A minibinder against a Streptomyces DUF4279 domain-containing protein

Target sequence: MEYAQSEYPWTAATATLEVRGDTLEPDVVSTRLGLTPHGKKAPGPDPRGYDGDSAGLWMLDASPWPGKSLAEQLEELSEVVEAHADALRELQDSGCEVRVVAFGFVGGVAHLEISAECVRRLGAQGISLHLDPSSNSR

Starting binder, 71 residues: MEEFSLDEMLKAVGAEAMMVLEDEGSDGFTDDEIEEILENYLYRRFPAASKETWETVIETIMERVKEVRKQ

The two are predicted to dock like this:
Amino acid sequence: MEYAQSEYPWTAATATLEVRGDTLEPDVVSTRLGLTPHGKKAPGPDPRGYDGDSAGLWMLDASPWPGKSLAEQLEELSEVVEAHADALRELQDSGCEVRVVAFGFVGGVAHLEISAECVRRLGAQGISLHLDPSSNSR
Amino acid sequence: MEEFSLDEMLKAVGAEAMMVLEDEGSDGFTDDEIEEILENYLYRRFPAASKETWETVIETIMERVKEVRKQ
């Protein structure tokens, strides 16, 4: 088996830092972190209806593909997590869920290298890495 | 609460779709894969949009994608 860096990458991949909470007003997150999210939703009935998720949402994308690999995006978000550790912990202590979400397409063989630093930074904060690969027609 | 007009959403999602098509591997994405990319983008950028608005945006932009790919 040949091991080559970046062979068989996830494609069209994005990583996002997500904060959600049943009563979370997303502007509180923006203020506490000093960051502007790419997407947000106030608490209330899910406008798409079916899932029953009434949580407030605050979402910040890493620098996207095609300019950045998923590994680079994860590294970037782990640095954001480390830089804002105290504020993120306060949000978690108040009942918010914080996670990093990766979406992308995988072929029959797909690789993702997650750096030791990324694992350490996310783990120190108790932040889950949520991987959502899609295996459609690749 | 939805903070963007339908026109703003169409512009943003349309730009994302054109970026996907301009990528060197655009012939490697099926229409279903492109649609999935755009649905993920809609969630990340416009999570407050109504189901009807989502469906309108996806339908409109995917029609444009299919037309571009015929060329």
């Amino acid at each position: 088996m040949e091991y080559a860096q970046s062979e068989y990458p996830w494609t069209a991949a994005t990583a996002t830092l997500e904060v959600r909470g049943d009563t979370l007003e997303p502007d509180v997150v923006s203020t506490r972190l000093g960051l502007t999210p790419h997407g947000k939703k106030a608490p209330g009935p899910d406008p798409r209806g079916y899932d029953g998720d009434s949580a407030g949402l605050w979402m910040l994308d890493a620098s996207p593909w095609p300019g950045k690999s998923l590994a680079e995006q994860l590294e970037e978000l782990s640095e954001v997590v480390e830089a804002h550790a105290d504020a993120l912990r306060e949000l978690q202590d108040s009942g918010c869920e914080v996670r990093v979400v990766a979406f992308g397409f995988v072929g029959g063989v797909a690789h993702l290298e997650i750096s030791a630093e990324c694992v350490r930074r996310l783990g120190a904060q108790g932040i889950s890495l949520h991987l959502d690969p899609s295996s459609n027609s690749r | 609460m939805e903070e963007f007009s339908l026109d703003e959403m169409l512009k943003a999602v349309g730009a994302e779709a054109m970026m996907v098509l301009e990528d060197e591997g655009s012939d490697g994405f099926t229409d279903d894969e492109i649609e999935e990319i755009l649905e993920n983008y809609l969630y990340r950028r416009f999570p407050a949009a109504s189901k009807e608005t989502w469906e309108t945006v996806i339908e409109t932009i995917m029609e444009r994608v299919k037309e571009v790919r015929k060329q």

The site lay across several target strands, which presented Phe103, Phe105, Met59 and Asp61, and the surrounding loops, which supplied Arg48, Trp65 and Arg138. The binder's second helix covered the strands, while its first and third helices met the loops. All structures and binding effects described here were predicted computationally, and none was measured. Each mutant was compared with the baseline, the best design up to that point. Mutations always refer to the binder.

(1) Glu33Leu with Arg44Val, both in helix 2, ranked far worse than the starting design. Glu33 had hydrogen-bonded to the backbone of target Ser137, and Arg44 had formed a salt bridge with target Asp61. Hydrocarbon side chains can make neither interaction, which may explain why no reliable complex was predicted.

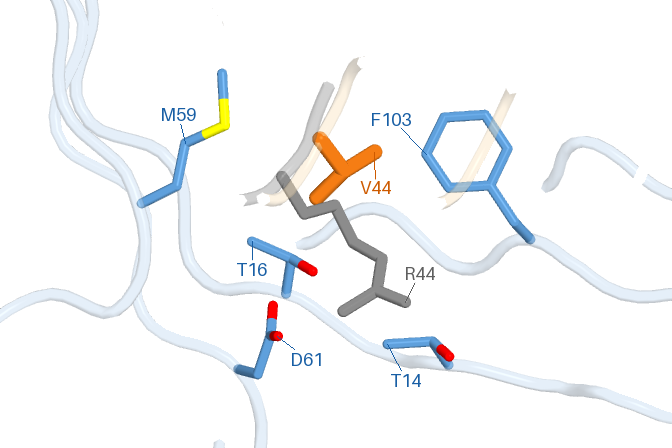
Arg44Val is shown near target Thr14, Met59 and Asp61, with the old side chain gray, the new one orange and target residues blue. Dashes in these pictures mark polar contacts in a single prediction; the text follows the consensus of the predictions, so the two can differ.

(2) Met19Arg, Glu33Tyr, Arg44Tyr and Lys51Val together scored far below the baseline, with no dependable placement. Besides removing the same two charges, they put a cation in helix 1 where Met19 had rested on target Trp65 and Pro66. Lys51, in helix 3, had bonded to target Pro47 through its backbone.

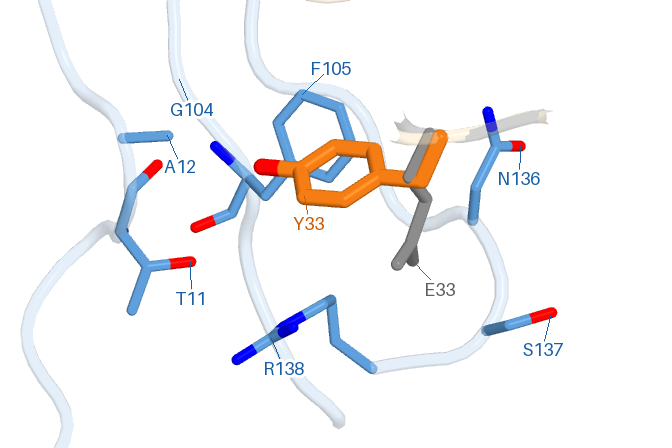
Glu33Tyr, overlaid on the baseline pose, is shown with target Phe105, Asn136 and Ser137.

(3) Pairing Glu33His with Ala48Leu also ranked far worse, leaving the binding mode uncertain. Ala48, in the loop after helix 2, had only grazed the target. Arg44 was retained, so either loss of the carboxylate at 33 or added bulk at 48 could have been responsible.

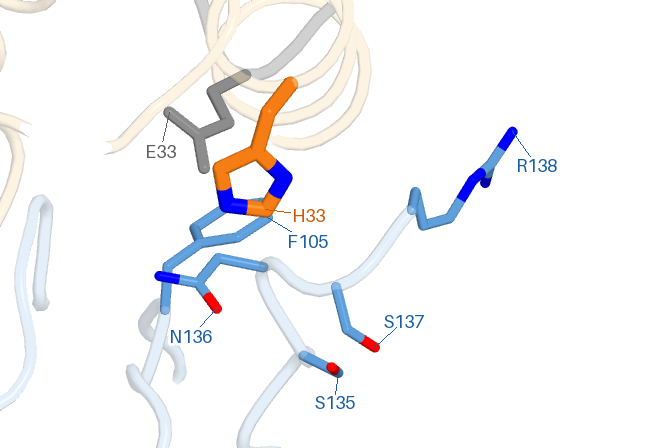
Glu33His is shown with target Phe105, Ser137 and Arg138.

(4) The mutant carrying Val20Ile, Glu33Arg, Asn40His and Tyr43Asn fell far below the baseline and could not be placed reliably. Val20 and Asn40 had lain against target Trp65 and Phe103. Likelier causes were the charge reversal at 33 and removal of the Tyr43 ring from target Leu57 and Met59.

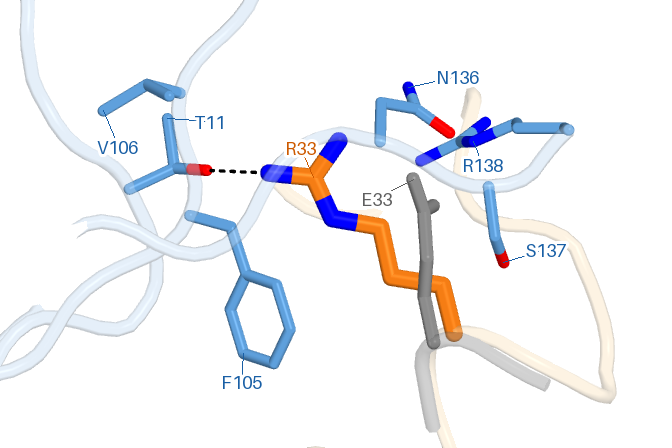
Glu33Arg is shown with target Phe105, Asn136 and Ser137.

(5) Asp23Tyr, Gly28Ala, Glu36Ile and Trp54His left the ranking about level. Tyr23, in helix 1, reached target Pro66 as well as Trp65. The backbone hydrogen bond to target Arg138 passed from loop position 28 to binder Asp27. Ile36, in helix 2, kept contact with target Phe103 and Phe105 but lost the bond to Ser134, and His54, in helix 3, stayed against target Arg48. The baseline was retained.

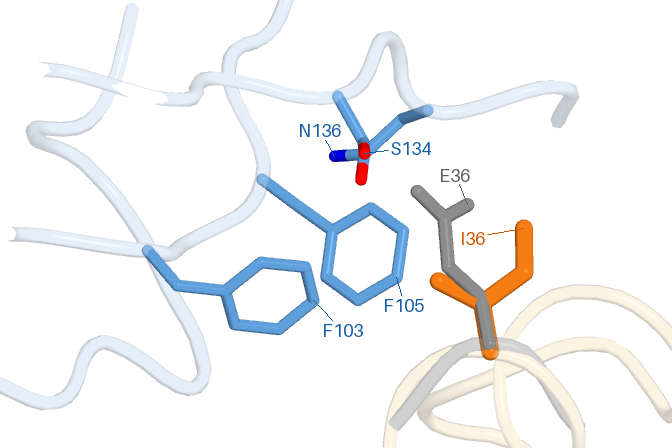
Glu36Ile is shown with target Phe103, Phe105 and Ser134.

(6) Glu36Ile and Trp54His on their own ranked worse than the baseline. The bond to target Ser134 was again absent, and histidine offered target Arg48 a smaller ring than tryptophan. Comparison with mutant 5 suggested that Asp23Tyr, Gly28Ala or both had offset the pair's cost.

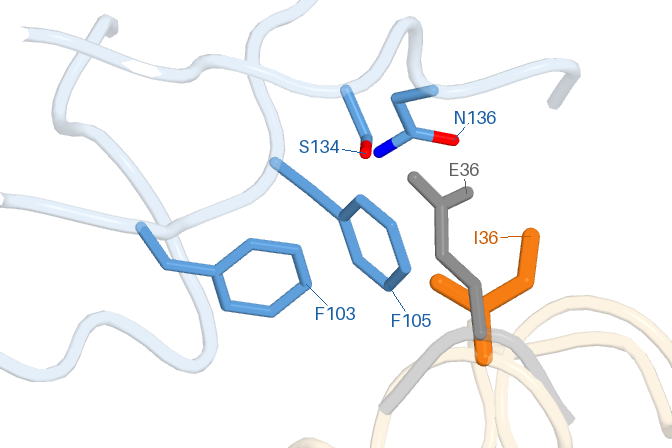
Glu36Ile is shown beside target Phe103, Phe105, Ser134 and Asn136.

(7) With Tyr43Leu and Arg44Lys, the design scored far below the baseline and lacked a credible pose. Both changes in helix 2 were fairly conservative, yet leucine has no ring to lay on target Leu57 and Met59, and lysine offers Asp61 fewer hydrogen-bond donors than arginine. Hydrophobicity and charge alone were apparently insufficient for this pair.

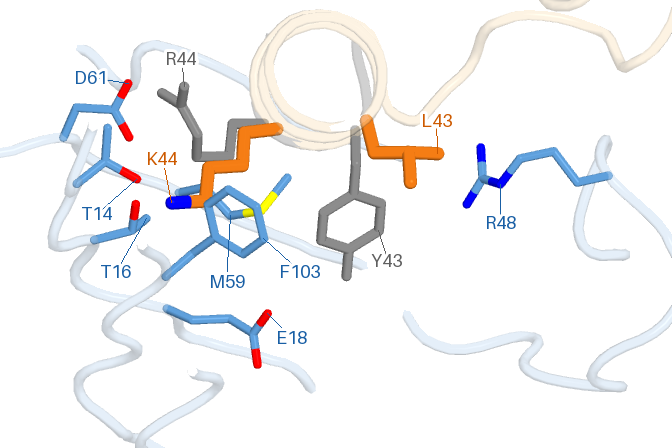
Arg44Lys and Tyr43Leu, overlaid on the baseline pose, are shown with target Thr14, Met59 and Asp61.

(8) Phe29Met, Tyr43Gln, Arg44Ala and Ser50Ala ranked far worse, again without a settled complex. Phe29, in the loop before helix 2, had contacted target Ala12 and Arg138, whereas Ser50 was peripheral. Losing two aromatic rings and the Arg44 salt bridge probably outweighed the change at 50.

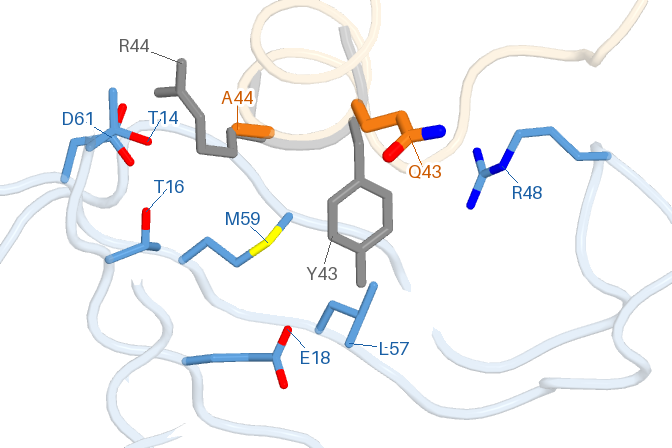
Arg44Ala and Tyr43Gln, overlaid on the baseline pose, are shown with target Leu57, Met59 and Asp61.

(9) Gly28Tyr with Asn40Arg scored above the baseline. Gly28 had offered target Arg138 only a backbone hydrogen bond, whereas Tyr28 packed against both Thr11 and Arg138. Arg40 kept the contact from helix 2 to target Phe103, and binder Ala48 settled against target Lys41. The larger side chains plausibly buried more surface, although their contributions were not separated. Both were carried forward in the new baseline.

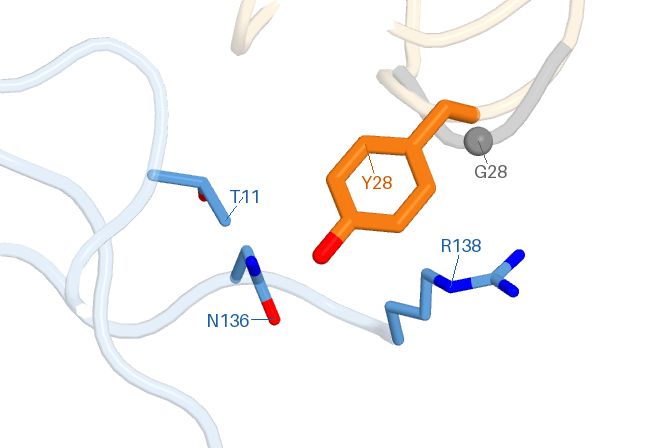
Gly28Tyr is shown with target Thr11, Asn136 and Arg138.

(10) Thr56Glu and Ile61Val made no appreciable difference to the ranking and were not kept. Neither helix 3 position touched the target consistently, before or after. Elsewhere, Tyr28 lost its packing on target Arg138 and binder Pro47 its bond to target Arg48, without evident cost.

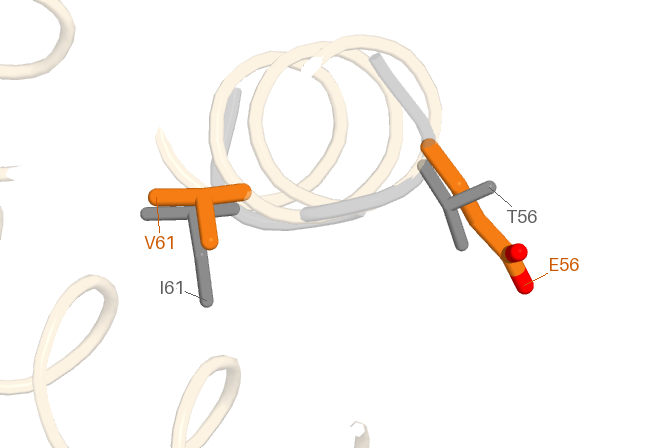
Thr56Glu and Ile61Val are shown with no target residue near enough to be drawn.

(11) Combining Val20Ile, Tyr28Glu, Thr30Ser and Arg45Ser ranked far worse. Glu28 made no lasting contact where tyrosine had covered target Thr11 and Arg138. Ser45, in helix 2, gave up the salt bridge to target Asp61 and only brushed His38 and Gly39. Ile20 loosened its contact with target Trp65, while position 30 remained marginal. The interface thus thinned in several places at once.

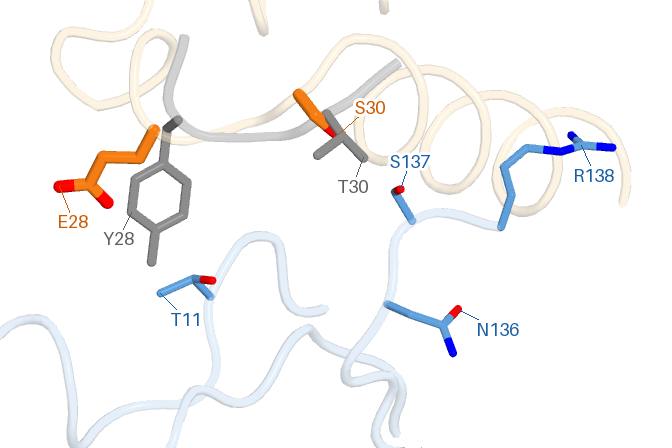
Tyr28Glu and Thr30Ser are shown with target Thr11, Ser137 and Arg138.

(12) Tyr28His, Glu36Asp, Arg44Tyr and Ala49Ser scored far below the baseline, and the pose became unreliable. Tyr44 could not replace the ion pair with target Asp61, and the shorter Asp36 may have fallen short of target Ser134. Position 28 also received a smaller ring, while loop residue Ala49 had made little contact.

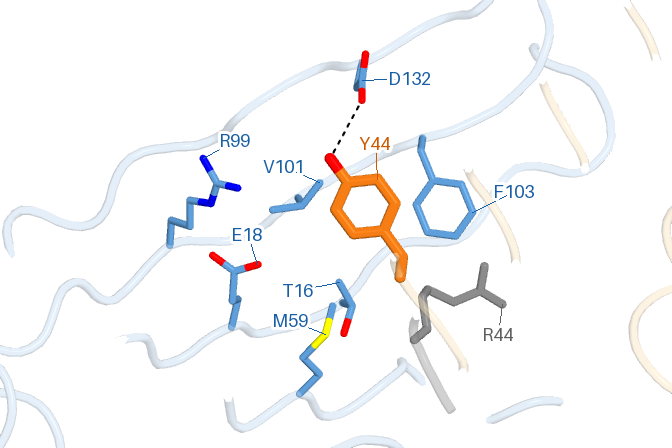
Arg44Tyr is shown with target Thr16, Glu18, Met59 and Phe103.

(13) A far worse ranking followed Glu33Arg with Trp54Lys, for which no convincing complex emerged. Glu33 had bonded to both the backbone and the side chain of target Ser137, and arginine could not take over as an acceptor. Lys54 substituted a like charge for the ring against target Arg48, which may have added repulsion.

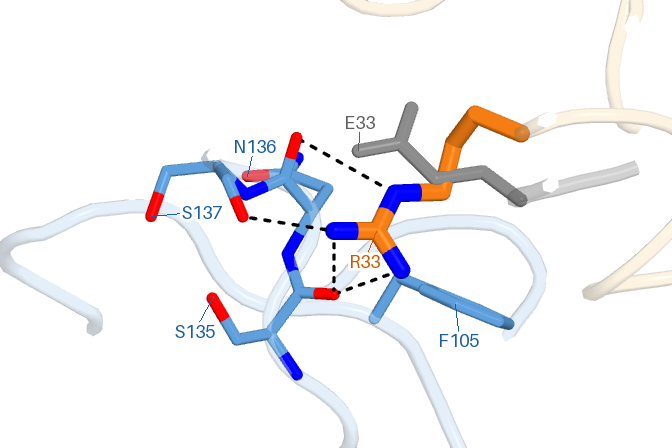
Glu33Arg is shown with target Phe105, Ser135, Asn136 and Ser137.

(14) Phe29Leu plus Arg45Tyr fell far below the baseline, with no well-defined placement. Phe29 had been seated on target Thr11, Ala12 and Phe105, a patch that leucine might fill less well. Tyrosine lacked the charge with which Arg45 had paired with target Asp61.

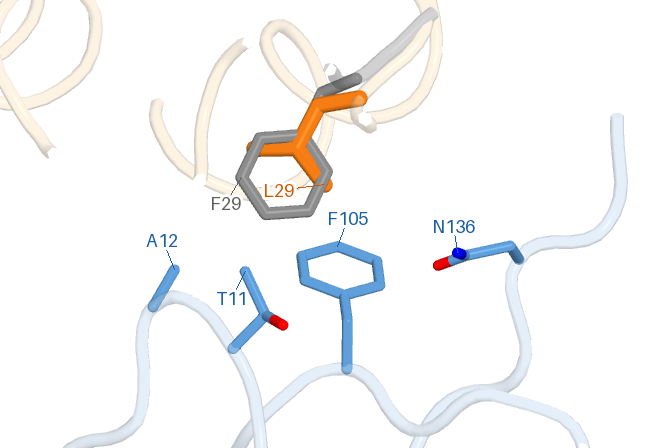
Phe29Leu is shown with target Thr11, Ala12 and Phe105.

(15) Val13Ala, Glu16Tyr, Asp23His and Glu36Ile ranked better than the baseline. In helix 1, Ala13 stayed clear of the target, Tyr16 lightly touched target Ala12 and Thr14, and His23 maintained packing on target Trp65 and Pro66, although Val20 lost its contact. Ile36 exchanged the bond to target Ser134 for purely nonpolar contact with Phe103 and Phe105. That seemed a suitable match, but Ile36 had also appeared in mutants 5 and 6, and the contacts did not clearly explain the gain. All four mutations entered the baseline.

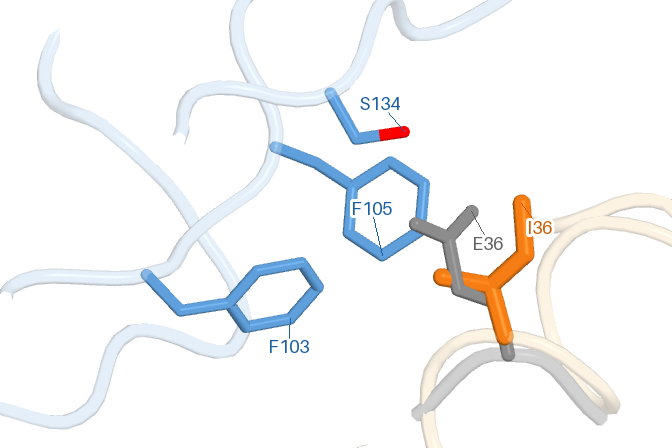
Glu36Ile is shown with target Phe103, Phe105 and Ser134.

(16) Phe29Leu, Arg40Gln, Arg45Trp and Ala48Pro scored far below this baseline and gave no trustworthy pose. Arg40 had by now formed a salt bridge with target Asp132, so the mutant removed both that ion pair and the one between Arg45 and target Asp61. It also shrank residue 29 and constrained the loop beside target Lys41, leaving the cause unresolved.

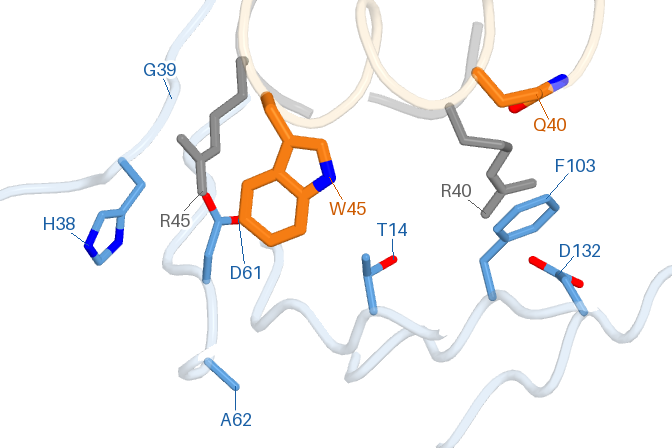
Arg45Trp and Arg40Gln are shown with target His38, Asp61, Phe103 and Asp132.

(17) Ala49Ser with Trp54Gln ranked worse. Both positions had engaged target Arg48, but Ser49 lost the backbone hydrogen bond and Gln54 made no persistent contact. The salt bridge from Arg45 to target Asp61 also disappeared. The result was consistent with a preference for a large aromatic face against target Arg48.

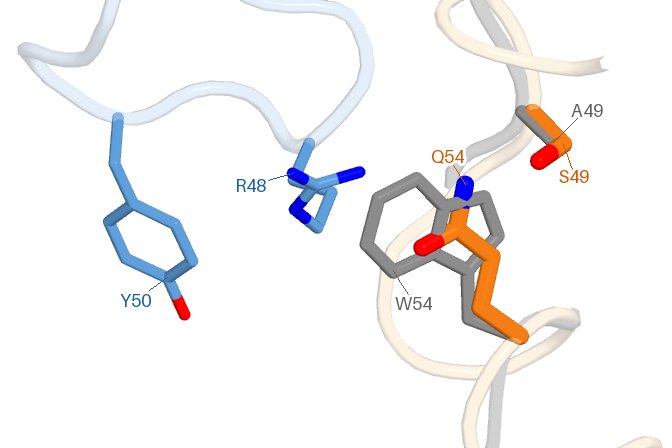
Ala49Ser and Trp54Gln are shown with target Arg48 and Tyr50.

Mutant 15 was the best design overall. It carried Val13Ala, Glu16Tyr, Asp23His, Gly28Tyr, Glu36Ile and Asn40Arg, ranked better than the starting design and had a confidently predicted interface.

Final sequence: MEEFSLDEMLKAAGAYAMMVLEHEGSDYFTDDEIEIILERYLYRRFPAASKETWETVIETIMERVKEVRKQ

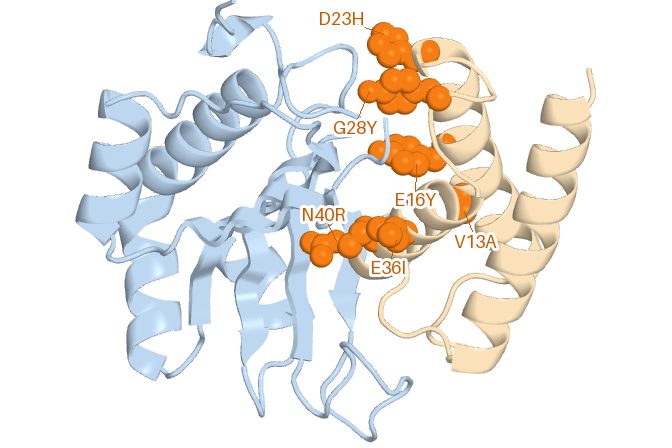
The final complex is shown with the target pale blue, the binder pale orange and side chains differing from the start as orange spheres.

The predictions favored a second helix that combined nonpolar packing with specific polar anchors. These anchors were Glu33 at target Ser137, Arg44 and Arg45 at target Asp61, and, in the final design, Arg40 at target Asp132. Binder Phe29, Ile36 and Ile37 covered the patch around target Phe105, while Tyr43 lay on target Leu57 and Met59 and hydrogen-bonded to Glu18. At the edges, the models favored Tyr28 near target Asn136 and Arg138, Met19 and a ring such as His23 on target Trp65 and Pro66, and Trp54 on target Arg48. The loop from binder Pro47 to Ala49 added close packing and backbone hydrogen bonds.

The predictions argued against replacing Glu33, Arg44 or Arg45, or removing the aromatic rings at 29 and 43, since every mutant that did so ranked far worse. Smaller residues at 54 never accompanied a gain, whereas the changes at 56 and 61 were tolerated. Because every mutant combined several mutations, these preferences remained inferences from recurring patterns.